# Fitting a minibinder to a four helix bundle

A glycine lies in the middle of this binding site, leaving an opening on a helix otherwise lined with tyrosines, lysines and other bulky side chains. The target is a bacterial four helix bundle protein, and the binder is a 75-residue minibinder. Every structure and every effect on binding here comes from computation, not experiment.

Target sequence: MSELNETKSTFETLEVWKKARELRKEISILTKALPSDERFRLADQLVRASRSVTANIAEGHGRYHFQENIQFCRQARGSLYEVLDHLTVALDENYISEEEFNILKTKIFVVIKILNGYISYLKKRKGME

Starting binder: PPSPRTRILERVLERVVESPMSEGEVIQFVFKLIGDEDLDEDEIAEIVERAMELLDALRRGEDPAAAARRLRAQQ

In silico complex, binder last:
Amino acid sequence: MSELNETKSTFETLEVWKKARELRKEISILTKALPSDERFRLADQLVRASRSVTANIAEGHGRYHFQENIQFCRQARGSLYEVLDHLTVALDENYISEEEFNILKTKIFVVIKILNGYISYLKKRKGME
Amino acid sequence: PPSPRTRILERVLERVVESPMSEGEVIQFVFKLIGDEDLDEDEIAEIVERAMELLDALRRGEDPAAAARRLRAQQ
């Protein structure tokens, strides 16, 4: 029954957090290549949205109740769609190519897919207790 | 050819038999595999449920060979 060890139970072990972190790093690189007049506009929006994904996953993991964790995961999912929307602006302004956009879109949906699995798991655990 | 669900669950079975895993470790292994497959939300929920059931059955003493046969029969 004691499947968790305090020294090994951290959000860093969550696959969804690991994948979201990699996406966050790629978004960070992209924002540094944007024109300087976007620094406090599109770049800021992308940085905030991509950081919100991992922050919400991490905060949910720290919550006692499964329902709270689920709610933070749903916020993280919302932030992933915000990143996607901001990337459409980058595409429209020709800051990234259609190829670059599609690669990032695919990575966003991989994270959403894993996040949906994590939410499903949390719902089952909530129903068991 | 086996379905993505069956491929994932067979890999879970093989991994759990190879070495003891907590429920948390099994589920993170499932998520790693899910990332590589073209799956919709309903399929993902099914895989999560089936993985938890598989782990529970093995812990109750189900023979791994019987579990493997059951997974293939369900594809």

The glycine is the target's G117. At the start, binder residues F31 on helix 2 and V48 on helix 3 cover it, while their neighbours reach the target's K113 on one side and Y121 on the other. Each variant makes one replacement in the best design so far.

## Along helix 2

Which way does V30L shift affinity for the target? Upward, the prediction says. Neither valine nor leucine makes steady contact with the target, so the effect is probably indirect, perhaps through the binder's own packing. Binder F31 now meets target Y121 and binder V48 meets target S120, while binder E23 lets go of target Y121 and R125. V30L is carried forward.

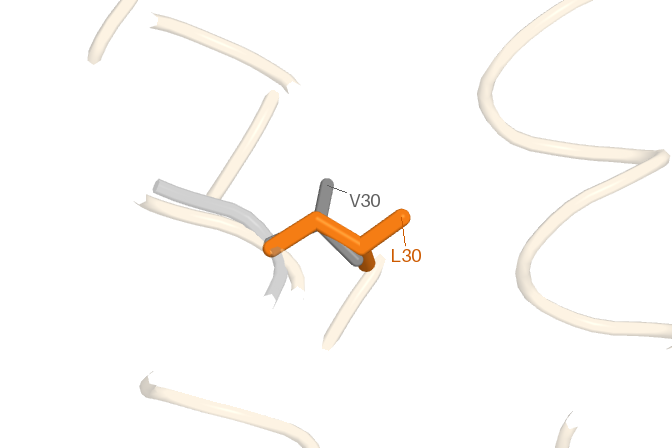
V30L, with the old side chain gray and the new one orange; target residues, blue in close-ups, are too distant to appear here. Each close-up shows one of several predicted models, with close polar atoms joined by dashes; only those that persist from model to model count as bonds in the text.

Would you keep the Q28S variant or drop it? Drop it; predicted binding suffers badly. Glutamine rests against target L14 and hydrogen bonds to the backbone of E15. Serine bonds to the backbone of target T13 instead, and seems too short to make the original contacts. New polar links from binder E23 and E49 do not make up the difference.

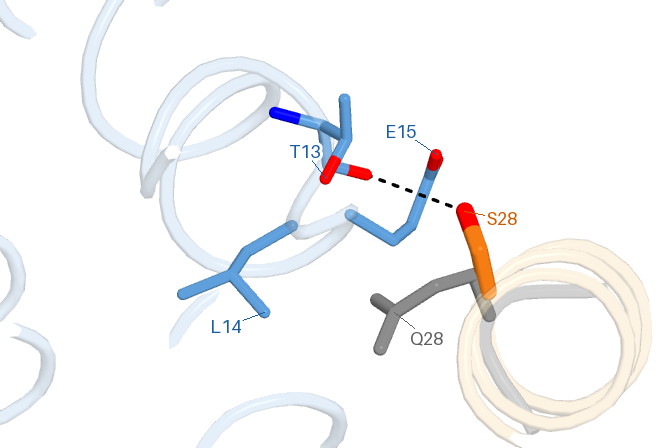
Q28S beside target T13, L14 and E15.

Does I34R help or hurt? It hurts modelled binding severely. Isoleucine lies against target K113, whereas the arginine variant cannot be placed reliably on the target. A likely reason is that a nonpolar partner for the lysine's carbon chain has become a positive charge that repels its tip.

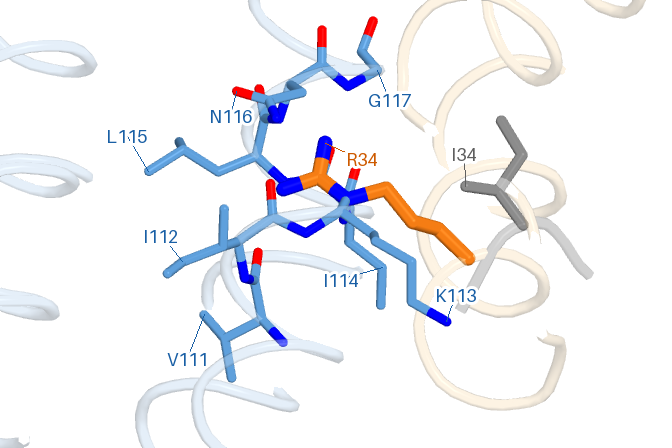
I34R laid onto the earlier design's pose, near target K113, I114 and G117.

## The loop between helices 2 and 3

After E37D, does the binder hold the target more or less avidly? Less avidly, by the computation. Both residues hydrogen bond to target K113 through their backbone, and both are negatively charged. The contacts do not explain why the shorter one fares worse.

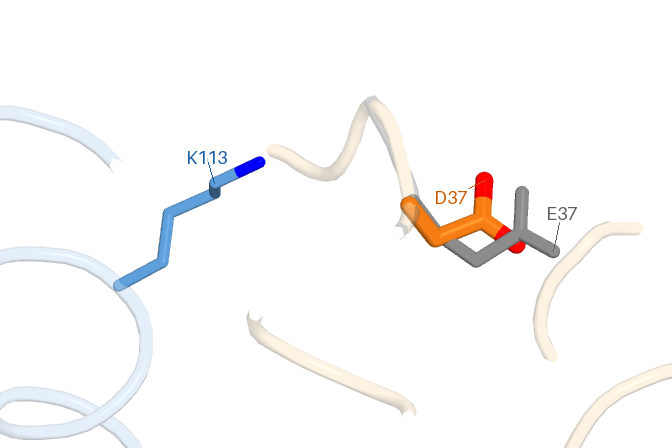
E37D with target K113.

Is L39A good or bad for binding? Bad, as modelled. Leucine and alanine each only graze target K113, but binder G35 loses its backbone hydrogen bond to that lysine. The larger leucine may brace the end of helix 2 and keep that backbone in position.

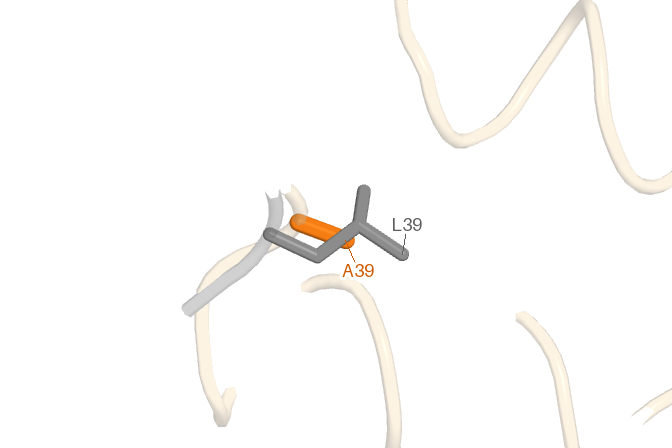
L39A, with no target residue near enough to draw.

## Across the paired helices

Does E25V give better affinity than the best design so far has? No, predicted affinity is about equal. This helix 2 position has no lasting contact with the target as either glutamate or valine, which may be why losing the charge matters so little. E25 stays.

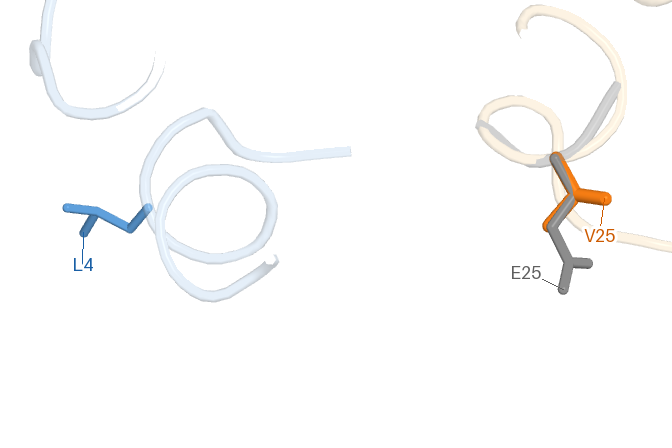
E25V with target L4.

In which direction does V48K move affinity? Sharply downward, in the model. From helix 3, valine nestles against target G117, S120 and Y121. With lysine, the binder adopts a different pose in which the new residue merely brushes target Y81. The tight space over the glycine probably cannot house a long, charged side chain.

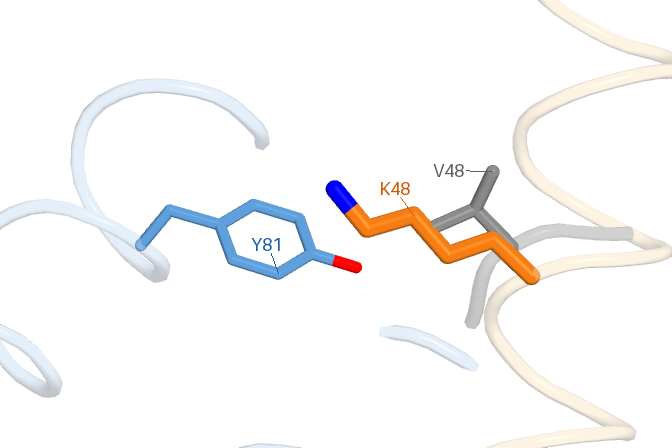
V48K near target Y81, with the old binder laid onto the new pose.

Would you keep I27L or drop it? It could go either way, since computed binding hardly shifts. Both isomers lean on target Y121 from helix 2, suggesting that the ring accepts more than one nonpolar shape. With nothing gained, I27 remains.

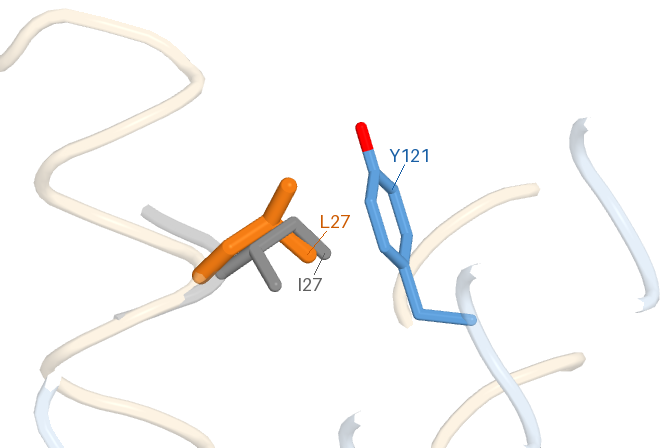
I27L beside target Y121.

Does I34A help or hurt? It is predicted to hurt a great deal. Alanine scarcely reaches target K113, which isoleucine packed against. Binder G35 also loses its bond to K113, and binder F31 and V48 lose contact with target Y121 and G117, respectively. Taken with I34R, this suggests that position 34 needs both bulk and nonpolar character.

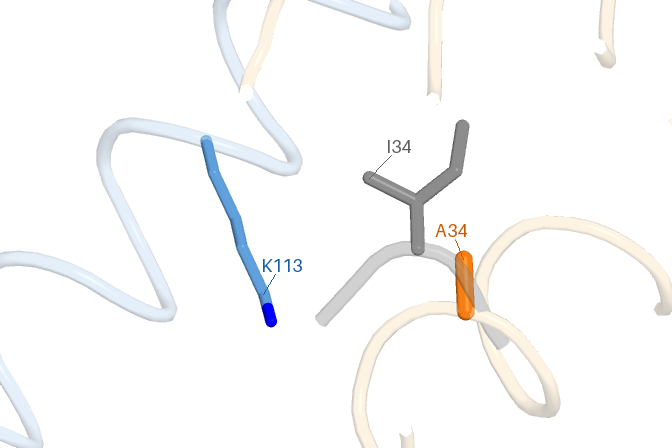
I34A beside target K113.

After I44E, is binding more or less avid? Far less, the prediction suggests. Isoleucine on helix 3 sits against target K113 and N116, and no dependable pose emerges with glutamate. An acid beside a lysine can look attractive, but burying its charge probably costs more than any pairing returns.

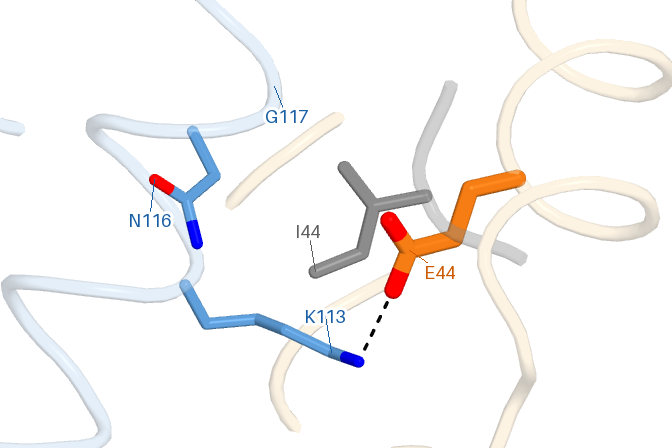
I44E with target K113, N116 and G117.

Is Q28Y good or bad for binding? Very bad, by computation. Tyrosine only skims target T13, E15 and K18, giving up glutamine's packing against L14 and its bond to the E15 backbone. Since the smaller serine also fares poorly, this helix 2 position seems to depend on glutamine's particular reach and amide group.

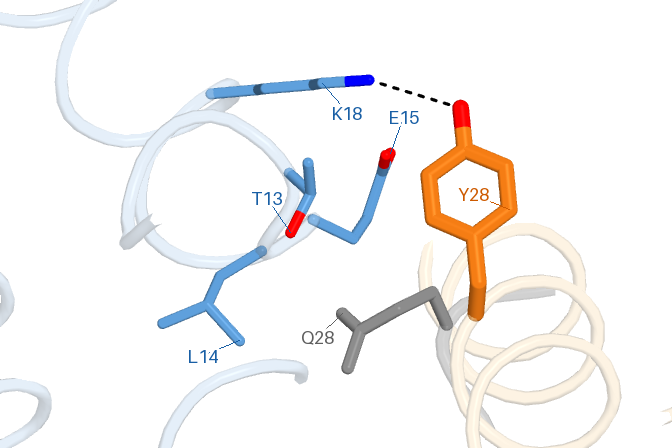
Q28Y among target T13, L14, E15 and K18.

Does M52T improve on the affinity of the best design so far? No, expected affinity is poorer. Methionine stretches from helix 3 across target Y121, K124 and R125, while threonine reaches only K124. Binder E23 and E49 gain salt bridges to target R125 and K124, but these apparently cannot replace the lost packing.

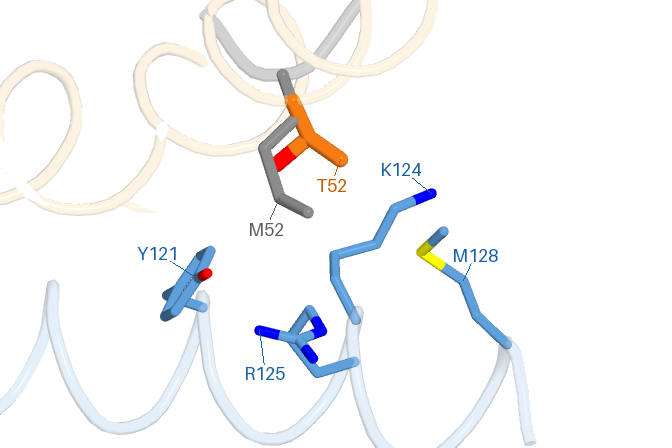
M52T with target Y121, K124, R125 and M128.

Which way does I27V push affinity? Neither way; predicted affinity is essentially unchanged. Valine still meets target Y121, as isoleucine and leucine do, so a smaller nonpolar group seems sufficient. Binder E23 regains its contacts with target Y121 and R125 without evident benefit. The best design so far still carries only V30L.

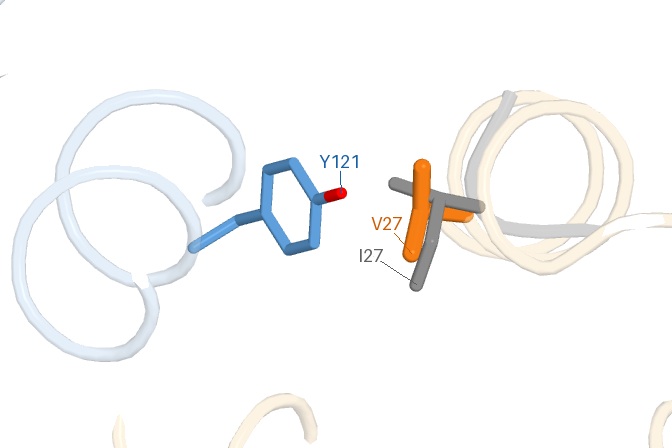
I27V beside target Y121.

## Facing the target's E15 and K113

Would you keep the F31L variant or drop it? Keep it; predicted binding improves. Leucine preserves phenylalanine's contacts with target E15, I114, G117 and Y118, and gives up only Y121. Binder E23 again packs against and hydrogen bonds to that tyrosine, and forms a salt bridge with target R125.

Those E23 contacts also return with I27V, so they are unlikely to be the whole explanation. Leucine may simply fit the hollow over the glycine better than a broad, rigid ring. F31L joins V30L in the best design so far.

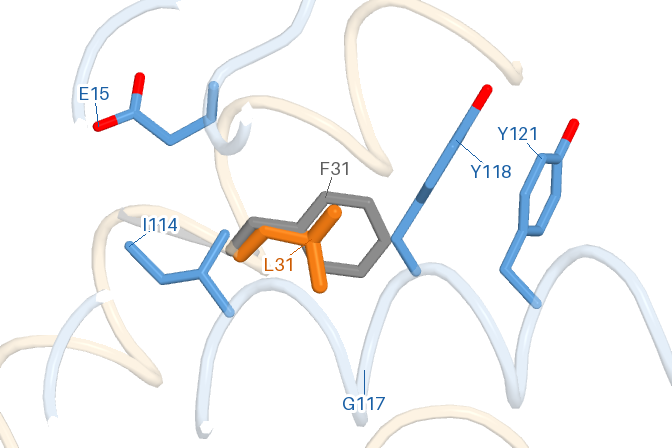
F31L among target E15, I114, G117, Y118 and Y121.

Does I44M help or hurt? It hurts computed binding greatly. Methionine touches target K113 just as isoleucine does, but the backbone bond from binder G35 to that lysine disappears. Alongside I44E, this hints that isoleucine's compact, branched shape matters as well as its oiliness, though the contacts only partly account for so large a drop.

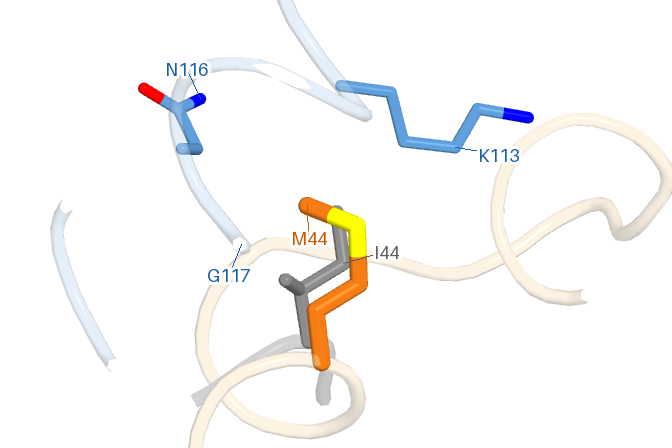
I44M with target K113, N116 and G117.

After K32R, does the binder grip more or less avidly? Apparently neither; modelled binding looks the same. Lysine and arginine both lie against target E15 from helix 2, each offering a long, positive side chain to an acidic neighbour. Binder M52 adds a contact with target M128 to no clear effect, and K32 is retained.

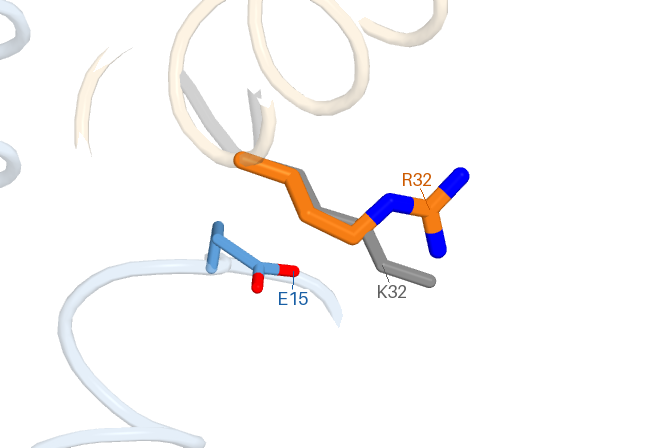
K32R beside target E15.

## The whole interface

The best design overall combines V30L and F31L. It is predicted to bind far better than the starting design, and its interface is modelled with confidence.

Final binder: PPSPRTRILERVLERVVESPMSEGEVIQFLLKLIGDEDLDEDEIAEIVERAMELLDALRRGEDPAAAARRLRAQQ

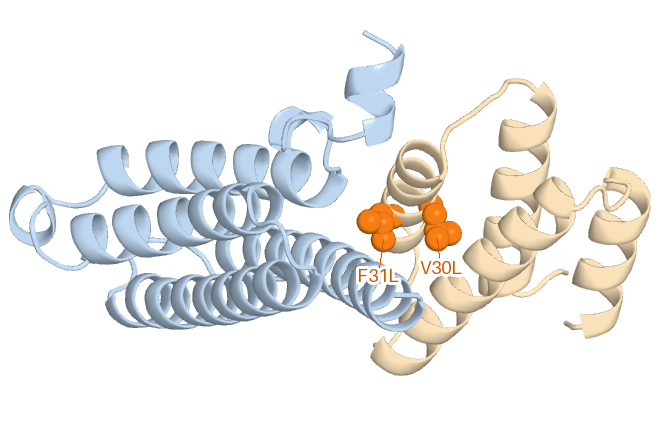
The final complex, with the target pale blue, the binder pale orange and the changed side chains, L30 and L31, as orange spheres.

The predictions favor a snug nonpolar cover for the target's G117, with leucine at binder position 31 and valine at 48. Leucine at 30 seems to help indirectly. Around target K113, they favor isoleucines at 34 and 44, backbone hydrogen bonds from G35 and E37, and a loop that keeps both E37 and L39. At the edges, they prefer glutamine at 28 for the backbone of target E15, and a long methionine at 52 for target Y121 and K124.

There is more freedom at binder position 27, where isoleucine, leucine and valine fare alike, at 32, which takes lysine or arginine, and at 25, which takes glutamate or valine. The predictions argue against putting charge at 34, 44 or 48, shrinking 34, 37, 39 or 52, using methionine at 44, or trading Q28 for serine or tyrosine. Above all, they favor preserving the central packing and the backbone hydrogen bonds, since salt bridges gained at the rim do not compensate for damage there.